An arginine on a surface helix, flanked by further arginines and a partly hydrophobic neighbouring helix, marks the site on the target, 6-carboxy-5,6,7,8-tetrahydropterin synthase from Myxococcia. The binder is a nanobody, numbered sequentially rather than by an antibody scheme. All structures and outcomes here are computed, and none is measured.

Target sequence: MFEVSVQTTISASHRLRGHQGKCEKLHGHNWRIEATAGREELDGLGMVVDFSIFRQMLKEATASFDHTDLNGLPEFERVNPSSENLARIVYERLRPRLARGGVRLLRVTVWETEGSAAVYHEEE

Starting nanobody: QVKLEESGGGLVQAGGSLRLSCAASGSIDDIVDVGWFRQAPGKEREFVADIFWASGLAYYADSVKGRFTIYRDNYKNTVYLQMNSLKPEDTAVYYCNALSLGFTDEYWGQGTQVTVSS

Predicted complex (target, then binder):
């Protein structure tokens, strides 16, 4: 299997309801968001997917979070805006777009800090 | 709040060409992607092509690469699908599709029939 990755960054504020610590207070992060796609066999141009197309898809899937308070968004009304939930939502947004052209989304990785990341992928 | 109106379908012989149009109106400021799907009788709707609204990058299904070209008019809120070298297998109802920012809302047109005869 061949894999390719693209990244983007968002800046947003959040708090984790019920944490009972400093994470329950509103605070900001610069999240780095990476998407990884794959194919078993490369396309006619020898690629998994064009990087410019993939990067644009990721940018559009994440743009609504950038420069916002995540707790105020409908997506986070019933779940905390954790890095784990951010990864899942971005994954769910991207997977059908890539699938249109026969490309498999393997995972979304969200770095909350340089040393701390959450990853979402489906089994299979 | 977004309306999509397709036109340009018709009957054409194999090897011929058609150009489909999709005119978008209403609350289109949040639209990031416009494209085309098609559905043949007894089959599931399948992706044909789409174009990113701001960048003009285009993404194609393998079955139409090199034969179909999607593009946007710079002065109109209209996306075109130029279909060349048409085959009987391209016979379907063609639907325009639009996606909003964050891909949270999806809009569909009513469809236009394309029939390719042998």
């Amino acid at each position: 299997m061949f894999e390719v990755s693209v990244q983007t960054t968002i800046s947003a504020s959040h708090r984790l309801r019920g944490h009972q610590g400093k994470c329950e207070k509103l605070h900001g992060h610069n999240w780095r968001i990476e998407a990884t796609a794959g194919r078993e066999e490369l396309d006619g141009l020898g690629m998994v997917v064009d990087f410019s197309i993939f990067r644009q898809m990721l940018k559009e899937a994440t743009a609504s979070f950038d420069h916002t308070d995540l707790n105020g968004l409908p997506e986070f009304e019933r779940v905390n805006p954790s890095s784990e939930n951010l990864a899942r939502i971005v994954y769910e947004r991207l997977r059908p777009r890539l699938a249109r052209g026969g490309v498999r989304l393997l995972r979304v990785t969200v770095w909350e800090t340089e040393g701390s990341a959450a990853v979402y992928h489906e089994e299979e | 709040q977004v309306k999509l109106e397709e036109s340009g379908g018709g009957l054409v012989q194999a090897g011929g060409s058609l150009r489909l149009s999709c005119a978008a109106s209403g609350s289109i400021d949040d639209i990031v992607d416009v494209g085309w799907f098609r559905q043949a009788p007894g089959k599931e709707r399948e992706f044909v092509a789409d174009i990113f609204w701001a960048s003009g990058l285009a993404y194609y299904a393998d079955s139409v690469k090199g034969r179909f070209t999607i593009y946007r008019d710079n002065y109109k809120n209209t996306v075109y699908l130029q279909m060349n070298s048409l085959k009987p297998e391209d016979t379907a109802v063609y639907y325009c599709n639009a996606l909003s920012l964050g891909f949270t809302d999806e809009y569909w047109g009513q469809g236009t029939q394309v029939t390719v005869s042998s």

In the starting design, the first reference, binder Phe37, Phe47, Asp50, Asn97 and Glu106 surround that arginine, Arg100. Binder Asp33 and Asp50 form salt bridges with target Arg97. Every replacement is made in the binder.

## Round 1: positions 99 and 103

Leu99Val + Phe103Ser scores far below the reference, with no reliable pose. In CDR3, Phe103 originally rests against target Glu60, Ala61 and Arg97, while Leu99 grazes the site. Losing the ring may be costly, but the two effects cannot be separated.

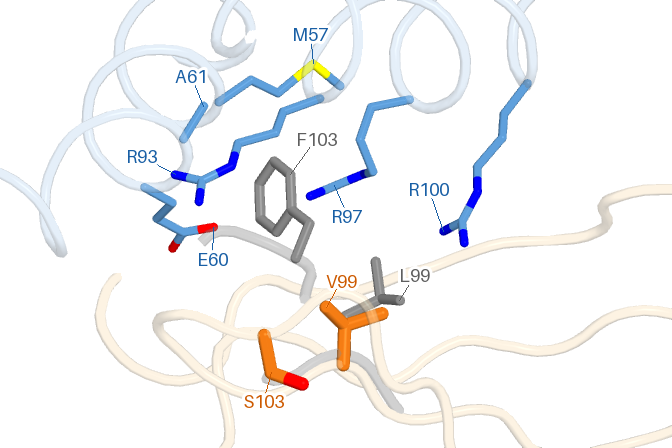
Leu99Val + Phe103Ser overlaid on the reference pose near target Glu60 and Arg97, with old side chains gray, new ones orange and target residues blue. The close-ups each come from a single predicted structure, whose polar contacts are dashed; only those that persist from model to model count as bonds in the text.

## Round 2: positions 33 and 52

With Asp33Lys + Phe52Leu, predicted binding is far weaker and placement is uncertain. Lysine puts a positive charge where aspartate pairs with target Arg97, which suggests repulsion. Leucine also replaces a CDR2 ring covering target Gln56, Met57 and Glu60.

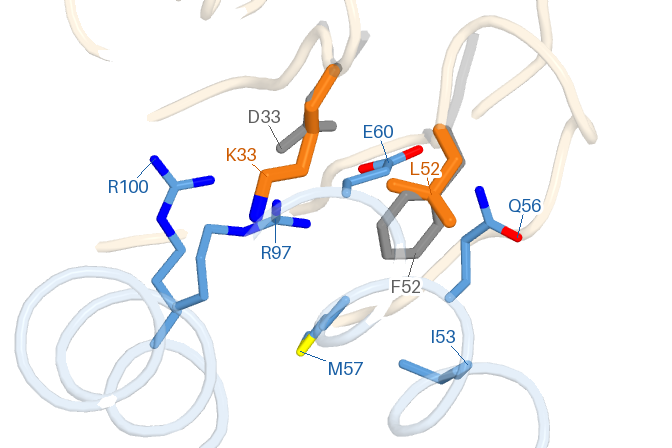
Asp33Lys + Phe52Leu overlaid on the reference pose near target Met57 and Arg97.

## Round 3: positions 59 and 99

Tyr59Val + Leu99Pro falls far below the reference and yields no dependable complex. Tyr59 in CDR2 contacts target Ile53, Met57 and Gly101 and hydrogen-bonds to the target's Leu98 backbone. Valine lacks that reach and hydroxyl, and proline may distort CDR3.

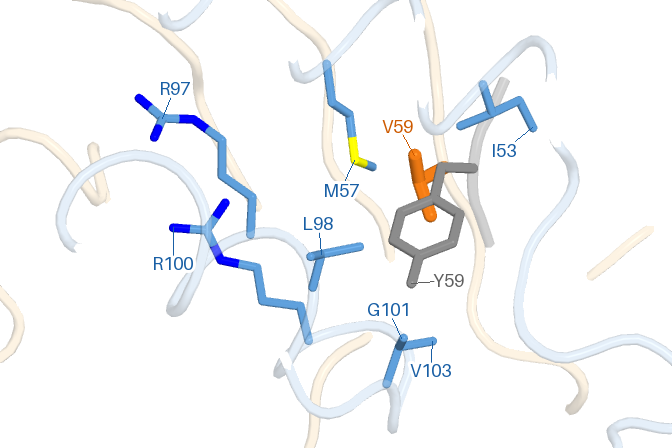
Tyr59Val beside target Ile53, Met57 and Leu98.

## Round 4: positions 58 and 59

Ala58Phe + Tyr59Ile scores about level with the reference, which stays. Ile59 keeps only the packing against target Ile53, which position 58 still just brushes. The pose shifts, and new contacts, including binder Leu99 with target Pro96, may offset the losses.

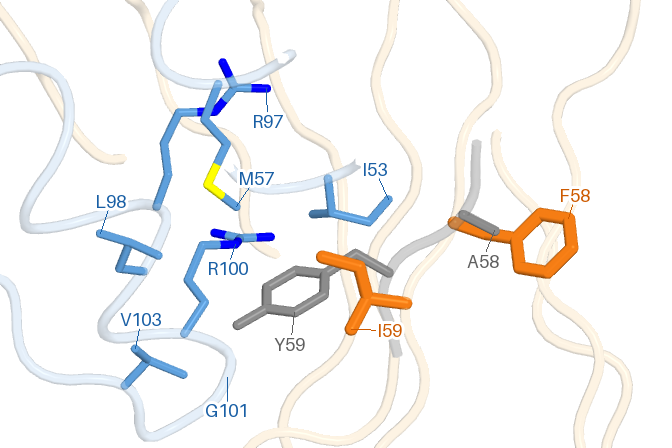
Ala58Phe + Tyr59Ile beside target Ile53 and Met57.

## Round 5: positions 50 and 52

Predicted binding is weaker for Asp50Gln + Phe52Ala. Salt bridges to target Arg97 and Arg100 give way to a hydrogen bond with Arg100, and Ala52 loses the ring's packing on target Gln56, Met57 and Glu60. Lost charge, lost bulk or both could be responsible.

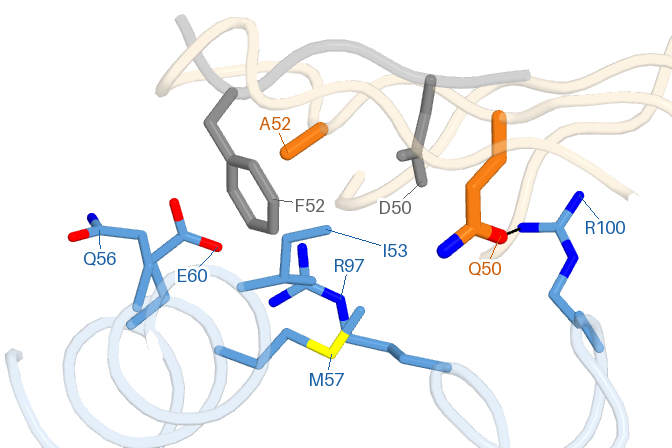
Asp50Gln + Phe52Ala beside target Met57, Arg97 and Arg100.

## Round 6: positions 33 and 102

Asp33Phe + Gly102Ile scores far below the reference and cannot be placed reliably. Phenylalanine cannot form the salt bridge to target Arg97. Branched isoleucine may also disturb the backbone hydrogen bonds from Gly102 to target Glu60 and Arg93.

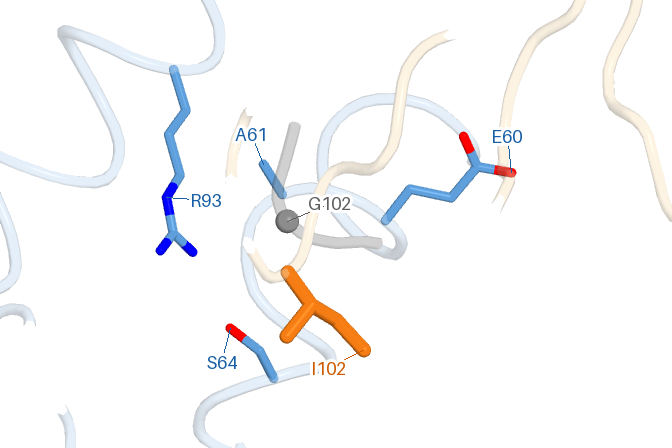
Gly102Ile overlaid on the reference pose near target Glu60 and Arg93.

## Round 7: position 55

Ser55Ala gives stronger predicted binding and becomes the reference. Serine hardly reaches target Gln56, whereas alanine packs against it, so a nonpolar methyl group may fit better here. The gain comes despite losses elsewhere, including the salt bridge from binder Asp50 to target Arg97.

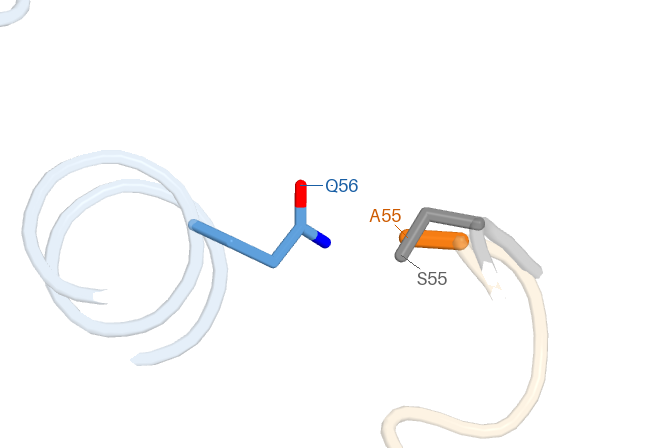
Ser55Ala beside target Gln56.

## Round 8: positions 58 and 103

Ala58Ile + Phe103Leu lands far below the new reference, without a trustworthy pose. Leucine replaces a ring lying against target Ala61, Arg93 and Arg97, and isoleucine adds bulk near target Ile53. Which matters more is unclear.

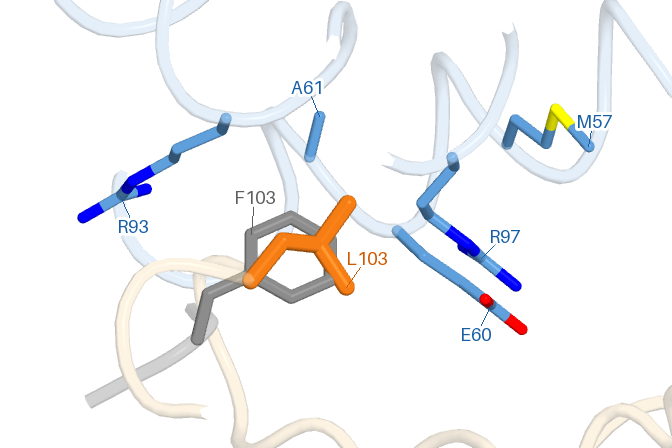
Phe103Leu beside target Ala61, Arg93 and Arg97.

## Round 9: positions 59 and 103

Tyr59Gln + Phe103Leu weakens predicted binding. Gln59 retains target Ile53 but gives up tyrosine's other packing and its hydrogen bonds to the target backbone. Leu103 retains only target Arg93. Both probably cover the helices less well than the rings do.

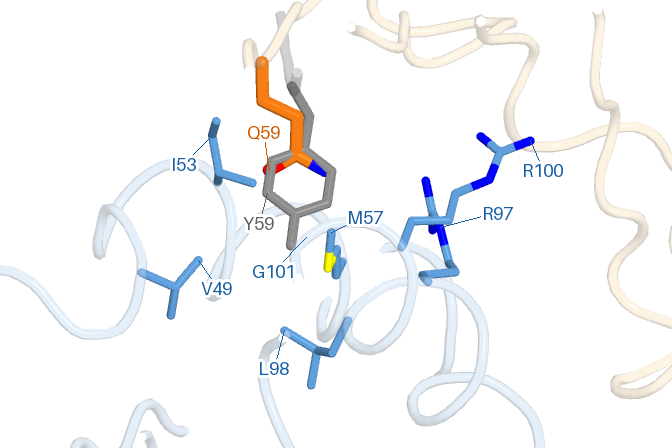
Tyr59Gln beside target Ile53, Met57 and Gly101.

## Round 10: positions 104 and 106

For Thr104Ser + Glu106Pro, predicted binding is much weaker and the pose unresolved. Thr104 has no lasting target contact, whereas Glu106 pairs with target Arg100. Proline removes that charge and may also strain the end of CDR3.

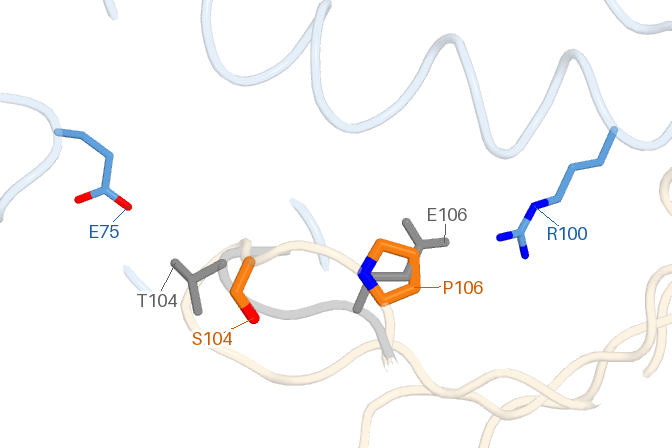
Thr104Ser + Glu106Pro overlaid on the reference pose near target Glu75 and Arg100.

## Round 11: positions 52 and 59

Phe52Trp + Tyr59Arg scores far below the reference, and no credible pose emerges. Tryptophan may crowd the space Phe52 fills between target Met57, Glu60 and Arg97. Arginine would bring positive charge to tyrosine's largely hydrophobic patch, close to the target's arginines.

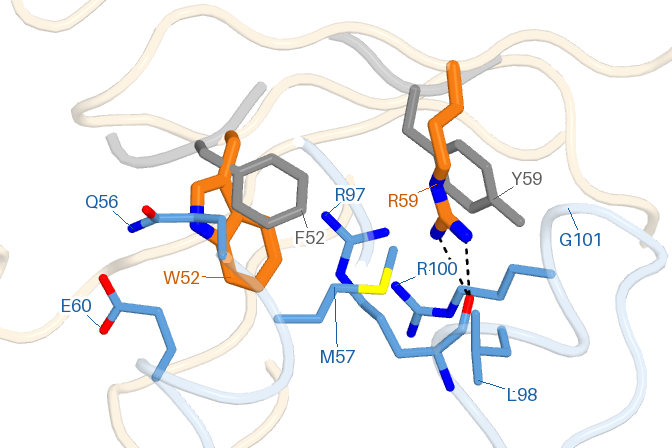
Phe52Trp + Tyr59Arg beside target Met57, Arg97 and Arg100.

## Round 12: positions 59 and 99

Tyr59Glu + Leu99Lys makes predicted binding far weaker, leaving the new contacts undetermined. Glutamate may suit target Ile53 and Met57 poorly, and lysine could repel target Arg97 and Arg100, which Leu99 lightly touches.

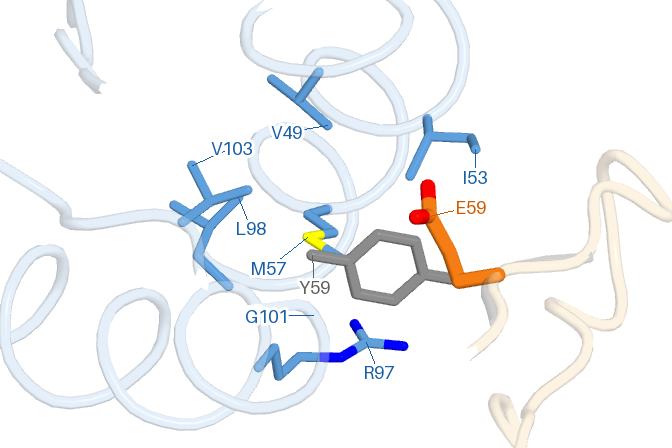
Tyr59Glu overlaid on the reference pose near target Ile53 and Met57.

## Round 13: positions 52 and 102

Phe52Leu + Gly102Leu scores above the reference and replaces it. Leu52 keeps the packing on target Gln56 and Met57, while Leu102, like glycine, only skims the target. Binder Val32 gains packing and a backbone hydrogen bond with target Arg97, although Tyr59 loses its hydrogen bonds. This resettling may explain the gain, which belongs to the pair.

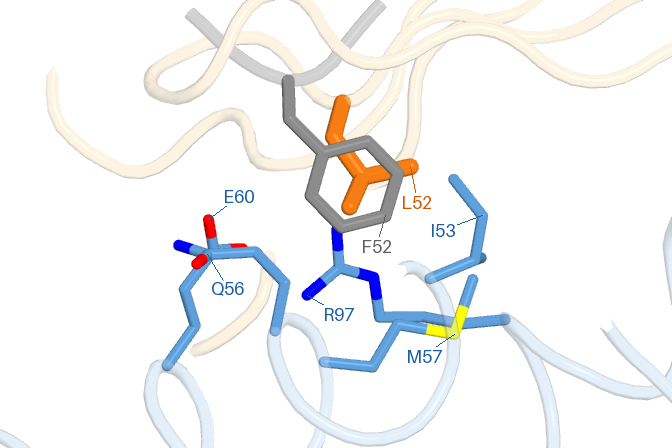
Phe52Leu beside target Gln56, Met57 and Arg97.

## Round 14: positions 33 and 100

Predicted binding is stronger with Asp33Asn + Ser100Gly, and both are carried forward. Asn33 trades the salt bridge to target Arg97 for a hydrogen bond and packs against target Arg100, which loses its bridge to binder Glu106. Binder position 100 has no persistent contact either way, so any effect of glycine may come through loop shape.

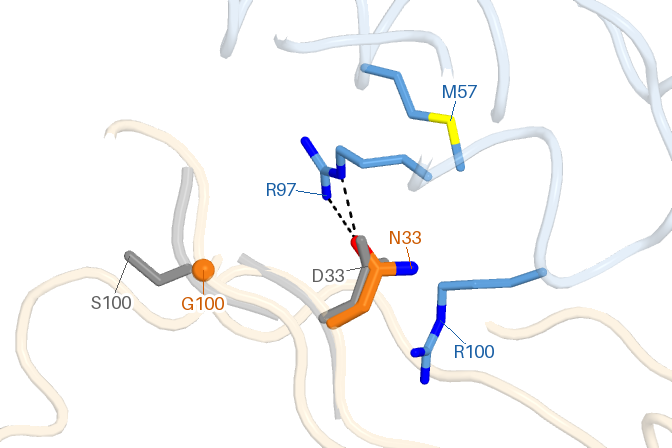
Asp33Asn + Ser100Gly with target Arg97 and Arg100.

## Round 15: positions 30 and 54

Asp30Glu + Ala54Lys scores far below the reference. Neither new side chain holds a target contact, and Ala54 only grazes target Glu60 beforehand. Binder Asn33 loses its packing on target Arg100, but other contacts form, so the contacts do not explain so large a drop.

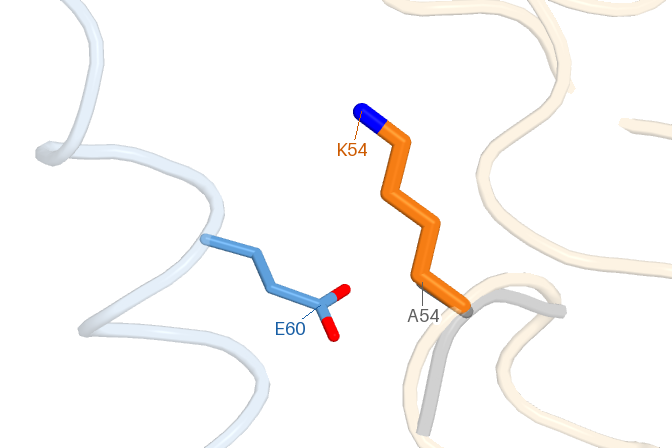
Ala54Lys with target Glu60.

## What the predictions favor

The best design comes from round 14 and scores far above the start, with a confidently predicted interface. It carries Asp33Asn + Phe52Leu + Ser55Ala + Ser100Gly + Gly102Leu.

Final nanobody: QVKLEESGGGLVQAGGSLRLSCAASGSIDDIVNVGWFRQAPGKEREFVADILWAAGLAYYADSVKGRFTIYRDNYKNTVYLQMNSLKPEDTAVYYCNALGLLFTDEYWGQGTQVTVSS

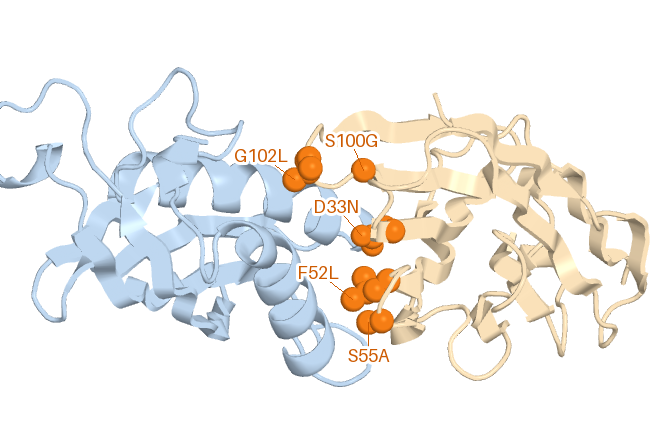
The final complex, with the target pale blue, the binder pale orange and side chains that differ from the start as orange spheres.

The predictions favor enclosing target Arg100 with both nonpolar and polar groups: binder Phe37, Phe47 and Leu99 for packing, Asp50 for charge pairing and Asn97 for hydrogen bonds. Binder Val32 and Asn33 hold target Arg97, where a neutral hydrogen-bonding partner suffices.

Along target Ile53, Gln56 and Met57, they favor the hydrophobic surface of binder Leu52, Ala55, Leu57 and Tyr59. Only alanine at 55 is shown to help on its own.

The cautions all come from paired replacements. They argue against lysine or phenylalanine at binder position 33, charge at 59, lysine at 54 or 99, very small or very large residues at 52, proline at 99 or 106, and removing the ring at 103.